The target is [ribosomal protein bS18]-alanine N-acetyltransferase from Nitrospirota.

Target sequence: MEGLIIRELLEYDLPEVVGIENISFTTPWSEILFFNEIYKQRSIARVALIDKRVIGYICANYVADEGHILNLAVHPDFRRKGIAKILVENILEELKETDCRFLYLEVRASNNAARELYEGFGFSVVGTRKKYYNKPEEDAVVMSLRLDSGMLRI

Starting nanobody binder, numbered sequentially along its chain: ELQLVESGGGLVQAGGSLTVSCAASGSIADVDWMGWSRQAPGKERELVAEIISIGYKSYADTVKGRFTISRDNAKNTLYLQMNSLKPEDTAMYYCAALDLPFGMARGPQYWGQGTQVTVSG

Structure prediction before any mutation:
Amino acid sequence: MEGLIIRELLEYDLPEVVGIENISFTTPWSEILFFNEIYKQRSIARVALIDKRVIGYICANYVADEGHILNLAVHPDFRRKGIAKILVENILEELKETDCRFLYLEVRASNNAARELYEGFGFSVVGTRKKYYNKPEEDAVVMSLRLDSGMLRI
Amino acid sequence: ELQLVESGGGLVQAGGSLTVSCAASGSIADVDWMGWSRQAPGKERELVAEIISIGYKSYADTVKGRFTISRDNAKNTLYLQMNSLKPEDTAMYYCAALDLPFGMARGPQYWGQGTQVTVSG
Repeated sequence: MEGLIIRELLEYDLPEVVGIENISFTTPWSEILFFNEIYKQRSIARVALIDKRVIGYICANYVADEGHILNLAVHPDFRRKGIAKILVENILEELKETDCRFLYLEVRASNNAARELYEGFGFSVVGTRKKYYNKPEEDAVVMSLRLDSGMLRI
Repeated sequence: ELQLVESGGGLVQAGGSLTVSCAASGSIADVDWMGWSRQAPGKERELVAEIISIGYKSYADTVKGRFTISRDNAKNTLYLQMNSLKPEDTAMYYCAALDLPFGMARGPQYWGQGTQVTVSG
């Protein structure tokens, strides 16, 4: 099945979401953090599905005029097919309906693929967080996107 | 900035009970995640219990049924009630917190300095 579906992340998705999380990150979120994003106000959590299988997800939230992409992953077998881009586009479209004007994220300094993805949306580097990541220890690059009404770079 | 200070550790007999506490310097009511980790001599730090702002809790398999995490938002205090203690529970116990959305994606933002629990037997 070629049909990609994007929808709300729900509790019954968690086994598959946690499965992808554990193979994608050396310091994965625990399941309870995904529960938090499902139920927290001003939170946006989405899954990408093919043939009823969860193949990726994104979590973001916002407070006042600032948003943050907290987590983004695509199953290794489905990477480099534009799925991460579609998940980010979904978040950006949802944020148009809010007062959010700035969107932030962190990536490992060495993660060139993620940096290129976000640069393609118009994110730019605004700082670093020293020794932010573990396993291995690594700096984070902080990236930001200004969300102007009706002007999103996709 | 949230500061976390643990207390209530000590020496306890195997099979006994102990409560450790974590006092926060500010409100914990809206803190997204809090937890207890422990580190035994020569071992890596391990998460033993966690709680989120809406009250859901999770425990490591090694402590399920014996340990209980709880929060008192009026006192800005996190608790770990430990029952049926074993010598293997001997460790430094650390309180930790994470408050989204400020980019704390891969680990706790705040840590206490720890309180020692020693189980004899």

All structures and binding changes here come from computational predictions, not measurements.

Q: The binder's Glu50, in CDR2, hydrogen-bonds to target Ser30 and rests against Ile32. What happens to binding with Glu50Asp?

A: Predicted binding decreases, so the starting design remains the parent, the best so far and the base for the next variant. Aspartate keeps the Ser30 bond but loses Ile32, and binder Leu98 leaves target Leu33. Since the charge is unchanged, glutamate's longer reach probably matters.

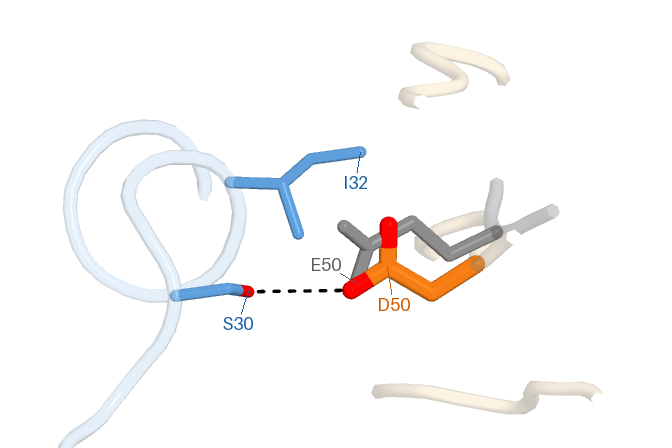
Glu50Asp beside target Ser30 and Ile32, with the old side chain gray, the new one orange and target residues blue. The close-ups each come from a single predicted structure, whose polar contacts are dashed; only those that persist from model to model count as bonds in the text.

Q: Besides Glu50's contacts, binder Ile52 lies against target Ile32, Phe35 and Asn36. In CDR3, Arg106 forms a salt bridge with target Glu21, hydrogen-bonds to Asn71 and touches Phe25, Thr27 and Tyr133. How does affinity change with Glu50Ser, Ile52Leu and Arg106Ile together?

A: Predicted affinity falls sharply, and the parent stays. The variant cannot be placed reliably on the target. Losing arginine's charge and hydrogen bonding is a plausible cost, but no single swap can be blamed.

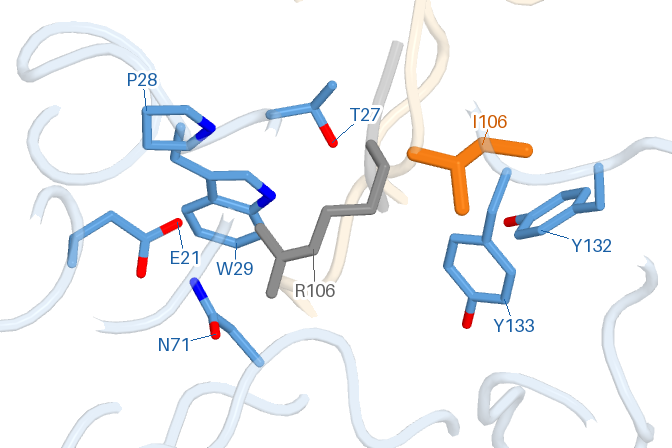
Arg106Ile overlaid on the parent's pose, near target Glu21, Thr27, Asn71 and Tyr133.

Q: The binder's Phe102, in CDR3, only grazes target His68 and Arg129. Does Phe102Ser reduce the binder's hold?

A: No, the modelled hold is about the same, and the swap is not kept. Ser102 makes a backbone hydrogen bond to target Arg129. The aromatic ring apparently contributes little here.

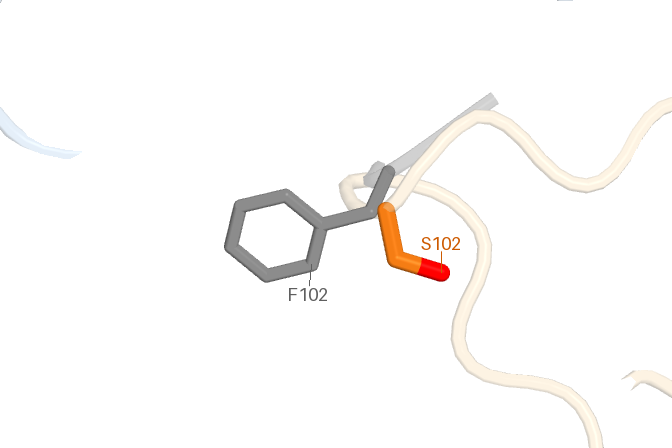
Phe102Ser, with no target residue close enough to be drawn.

Q: The binder's Met104, also in CDR3, has a backbone hydrogen bond to target Tyr132. Does Met104Tyr strengthen or weaken the complex?

A: It is predicted to do neither, so the parent is unchanged. Tyrosine finds no lasting target contact, which suggests that neither methionine nor that particular bond is essential.

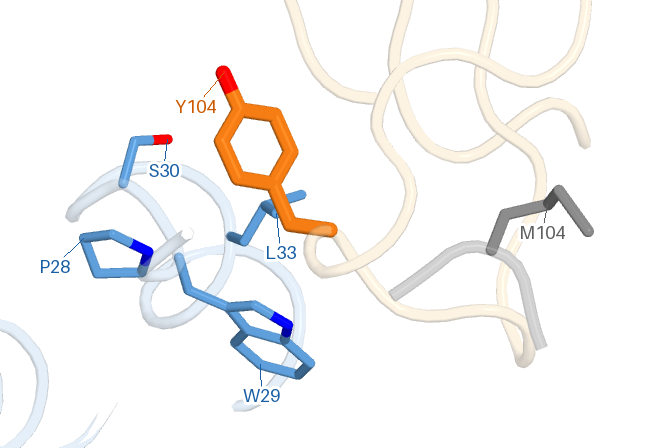
Met104Tyr overlaid in the variant's pose, near target Pro28, Trp29, Ser30 and Leu33.

Q: Early in CDR3, binder Leu98 sits against target Leu33. Does Leu98Asp damage the interface?

A: Yes, binding is expected to suffer, and the swap is dropped. Asp98 has no stable partner, and binder Leu100 loses target Leu70. A short, charged side chain probably suits this hydrophobic spot poorly and may unsettle the loop.

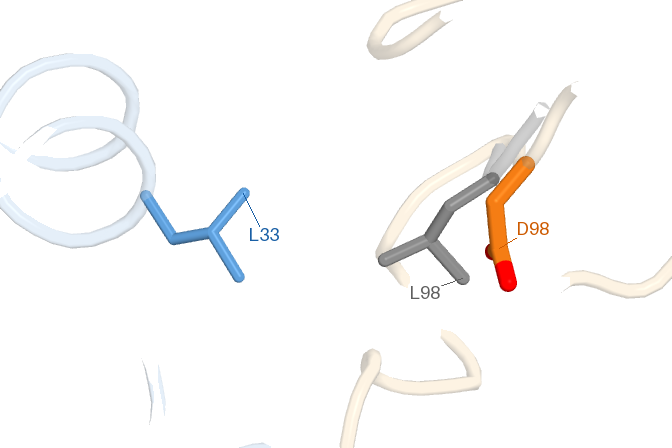
Leu98Asp beside target Leu33.

Q: In CDR2, binder Tyr56 leans on target Ile32 and Phe35, while CDR3's Met104 and Ala105 make backbone hydrogen bonds to target Tyr132. Do Tyr56Phe, Met104Gly and Ala105Gly make the binder stick better?

A: Yes, predicted binding improves, and this variant becomes the parent. Phe56 keeps the old contacts and adds target Tyr39. Gly104 retains its bond, while Gly105 only brushes target Thr27, Tyr133 and Asn134. Binder Asp32, in CDR1, gains a backbone hydrogen bond to target Asn36. A less polar ring may suit this helix face, and glycines may let CDR3 settle, but their contributions cannot be separated.

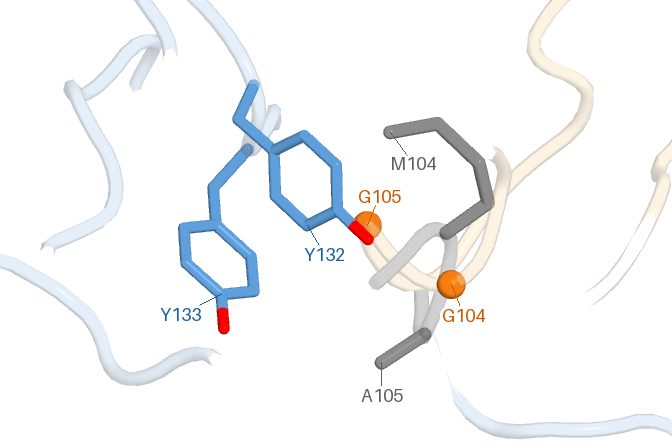
Met104Gly and Ala105Gly overlaid in the variant's pose, beside target Tyr132 and Tyr133.

Q: Binder Ile54, in CDR2, touches target Tyr39, while binder Gly104 bonds to target Tyr132 and Gly105 makes only glancing contacts. What happens with Ile54Val, Gly104Glu and Gly105Ala?

A: Computed binding decreases, and the parent stands. Val54 still meets Tyr39, Glu104 keeps the backbone bond and lies against target Tyr132 and Tyr133, and Ala105 gains packing and a backbone bond with target Trp29. However, binder Phe56 loses target Phe35, and Asp32 loses its Asn36 bond. The added CDR3 contacts may come at the expense of the fit along the helix.

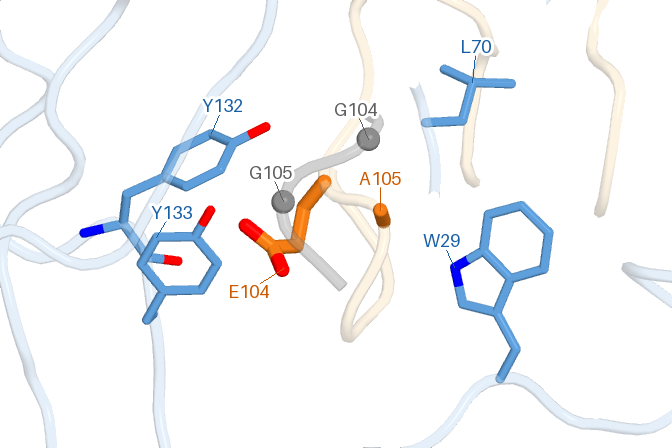
Gly104Glu and Gly105Ala overlaid in the variant's pose, among target Trp29, Leu70, Tyr132 and Tyr133.

Q: Binder Ser53, in CDR2, hydrogen-bonds to target Asn36. What does Ser53Asp do to affinity?

A: Predicted affinity holds steady, and serine stays. Aspartate forms a salt bridge with target Lys40 instead, apparently trading one polar interaction for another of similar worth.

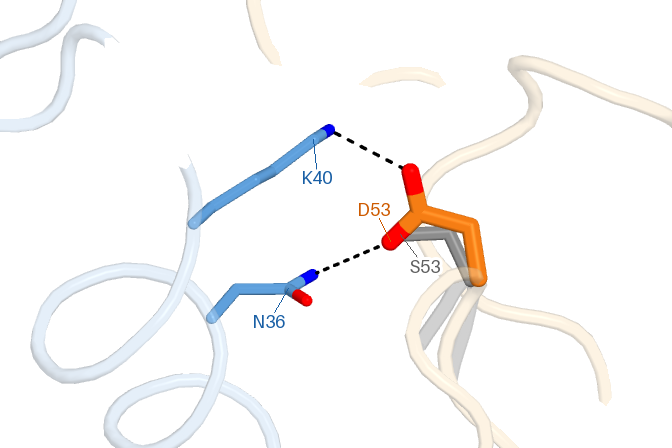
Ser53Asp with target Asn36 and Lys40.

Q: In this parent, Phe56 meets target Ile32, Phe35 and Tyr39, Gly104 bonds to target Tyr132, and Arg106 touches target Tyr133 and has a backbone bond to Thr27. Do Phe56Trp, Gly104Val and Arg106Ser loosen the hold?

A: Yes, the predicted hold is reduced, and none is kept. Trp56 loses Ile32, Val104 adds packing against target Trp29, and Ser106 exchanges arginine's contacts for a backbone bond to target Asn134. Binder Phe102 gains target Arg129, but binder Trp33 loses target Leu33, and Asp32 sits near the like-charged target Glu37. Lost packing and repulsion may outweigh the gains.

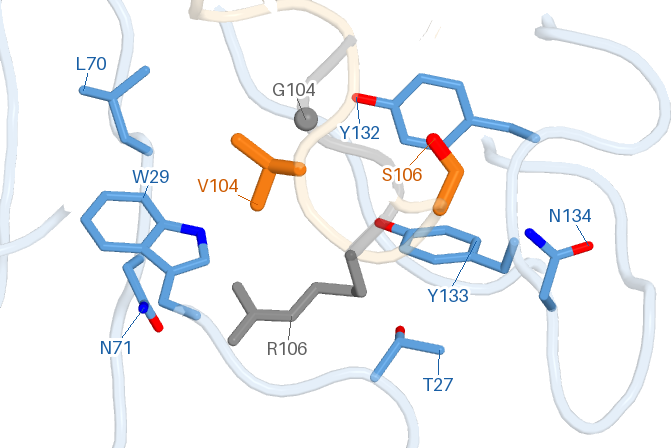
Arg106Ser and Gly104Val near target Thr27, Trp29, Tyr132, Tyr133 and Asn134.

Q: Binder Ile52 nestles against Ile32, Phe35 and Asn36 on the target's helix. Does Ile52His strengthen or weaken the complex?

A: It greatly weakens the modelled complex and is discarded. No dependable binding arrangement emerges. A flat, polar ring probably fits badly where a branched hydrocarbon side chain meets the helix.

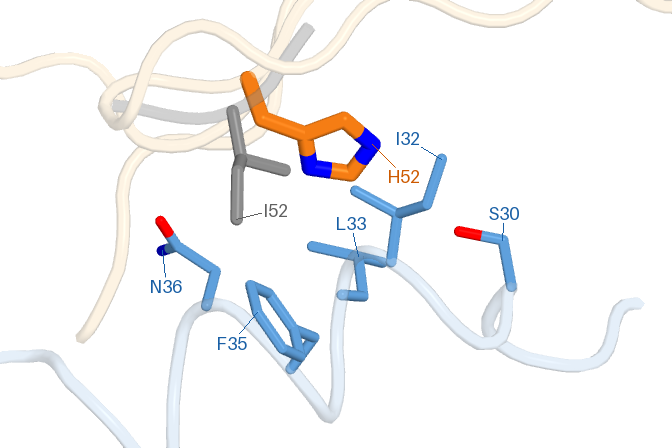
Ile52His among target Ser30, Ile32, Leu33, Phe35 and Asn36.

Q: Binder Trp33, in CDR1, rests on target Leu33, CDR2's Ser58 skims target Ile32, and Arg106 engages target Thr27 and Tyr133. Do Trp33Val, Ser58Phe and Arg106Met harm the interface?

A: Yes, predicted binding suffers badly, and the parent is retained. The placement is too uncertain for contacts to explain why. Removing a large ring, adding one elsewhere and losing a charge could each contribute.

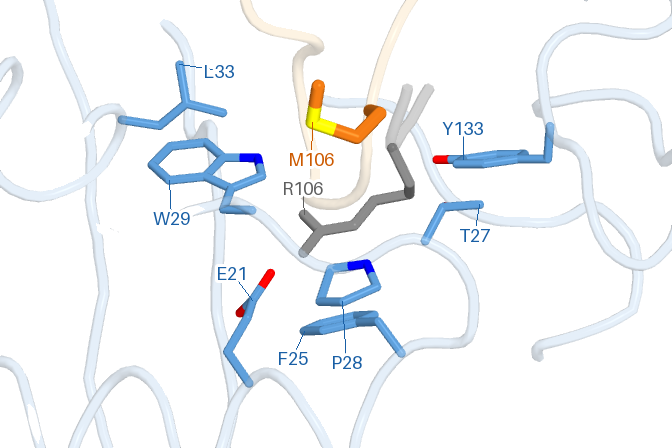
Arg106Met near target Glu21, Phe25, Thr27 and Tyr133.

Q: Binder Glu50 still bonds to target Ser30 and touches Ile32. Does Glu50Asp make the current parent stick better?

A: No, it makes computed binding far worse, so glutamate stays. Asp50 keeps both contacts this time, but binder Ile52 loses target Phe35, and binder Asp32 and Ser53 lose their bonds to target Asn36. Reaching Ser30 with a shorter side chain may pull neighbouring residues out of position.

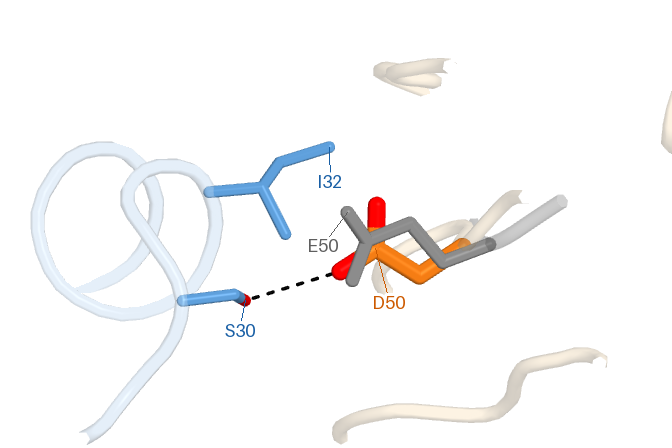
Glu50Asp with target Ser30 and Ile32.

Q: Binder Ile54 lies against the ring of target Tyr39. What happens to binding with Ile54Ser?

A: Predicted binding decreases, and the swap is set aside. Serine makes no consistent contact, binder Phe56 also loses Tyr39, and binder Asp32 approaches the negative target Glu37. Hydrophobic bulk at position 54 seems to support a small cluster around that ring.

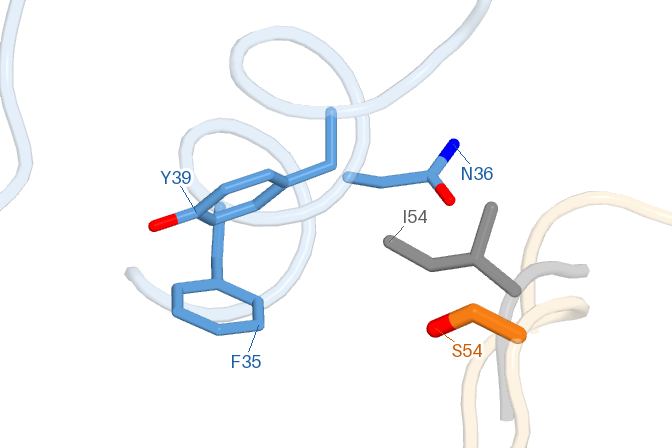
Ile54Ser beside target Phe35, Asn36 and Tyr39.

Q: The binder's Glu50 contacts target Ser30 and Ile32, its Ile54 meets Tyr39, and its Gly105 grazes Thr27, Tyr133 and Asn134. How does affinity respond to Glu50Asn, Ile54Met and Gly105Val?

A: Predicted affinity falls steeply, leaving the parent in place. There is no trustworthy pose to inspect. Shortening residue 50 is a reasonable suspect, given the aspartate variants, though either of the other swaps could share the blame.

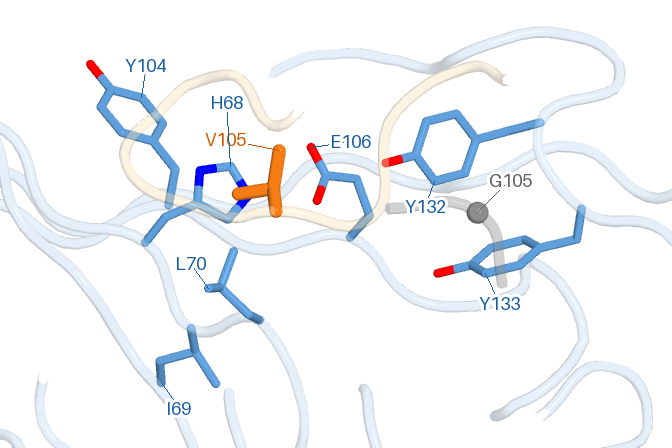
Gly105Val overlaid on the parent's pose, near target His68, Leu70, Glu106, Tyr132 and Tyr133.

Q: Binder Pro101, in CDR3, touches target His68 and has a backbone hydrogen bond to Tyr132. Does Pro101Arg reduce the hold?

A: No, the predicted hold becomes firmer, and this variant is the new parent. Arg101 rests against target Val63, with no salt bridge evident. New backbone hydrogen bonds join binder Phe102 to target Arg129 and binder Gly104 to target Glu106. The benefit may come more from releasing proline's constraint on the loop than from adding charge.

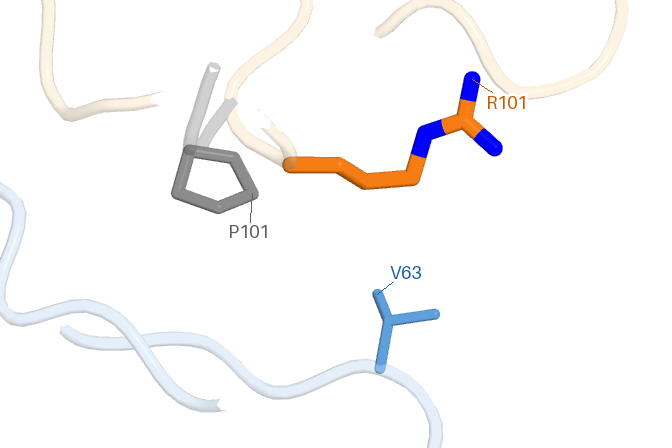
Pro101Arg overlaid in the variant's pose, beside target Val63.

Q: Binder Ile52 still touches target Ile32, Phe35 and Asn36. Does Ile52Val strengthen or weaken the complex?

A: It strengthens the predicted complex and is kept. Valine contacts target Ile32, Leu33 and Asn36, and binder Ile54 gains packing and a backbone bond with Asn36. Binder Trp33 and Leu98 lose Leu33, and Asp32 loses its Asn36 bond. The smaller branched side chain may let CDR2 sit closer to the helix, offsetting those losses.

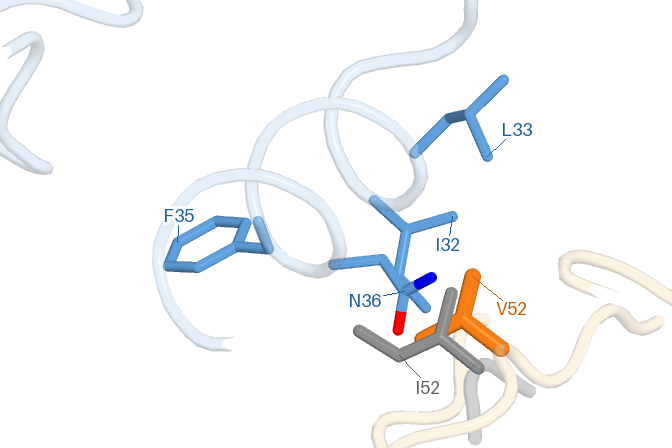
Ile52Val among target Ile32, Leu33, Phe35 and Asn36.

Q: Which design comes out best overall?

A: The one carrying Ile52Val, Tyr56Phe, Pro101Arg, Met104Gly and Ala105Gly. It is predicted to bind far better than the start, with a confidently modelled interface.

Final sequence: ELQLVESGGGLVQAGGSLTVSCAASGSIADVDWMGWSRQAPGKERELVAEIVSIGFKSYADTVKGRFTISRDNAKNTLYLQMNSLKPEDTAMYYCAALDLRFGGGRGPQYWGQGTQVTVSG

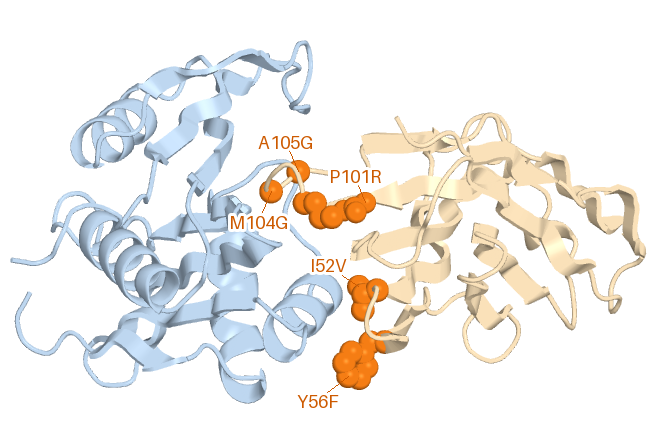
The whole final complex, with the target pale blue, the binder pale orange and side chains that differ from the start as orange spheres.

Q: What does this target want from a binder?

A: The predictions favor a close, largely hydrophobic fit between CDR2 and the target helix bearing Ile32, Phe35 and Tyr39. On the binder, that means compact Val52, hydrophobic Ile54 and aromatic Phe56, with the long Glu50 reaching target Ser30. Binder Ser53 bonds to target Asn36, and binder Asp32 pairs with target Lys40.

In CDR3, they favor Leu100 against target Trp29, Leu33 and Leu70, arginine over proline at 101, and backbone hydrogen bonds from residues 102, 104 and 105. Binder Arg106 links to target Glu21 and Asn71. Every variant replacing it fares worse, although that evidence, like the case for Phe56 and the glycines, comes from combined swaps.

The predictions argue against shortening Glu50, or placing histidine at 52, serine at 54 or aspartate at 98. They also suggest that a new contact is worth little if it disturbs the packing along the helix.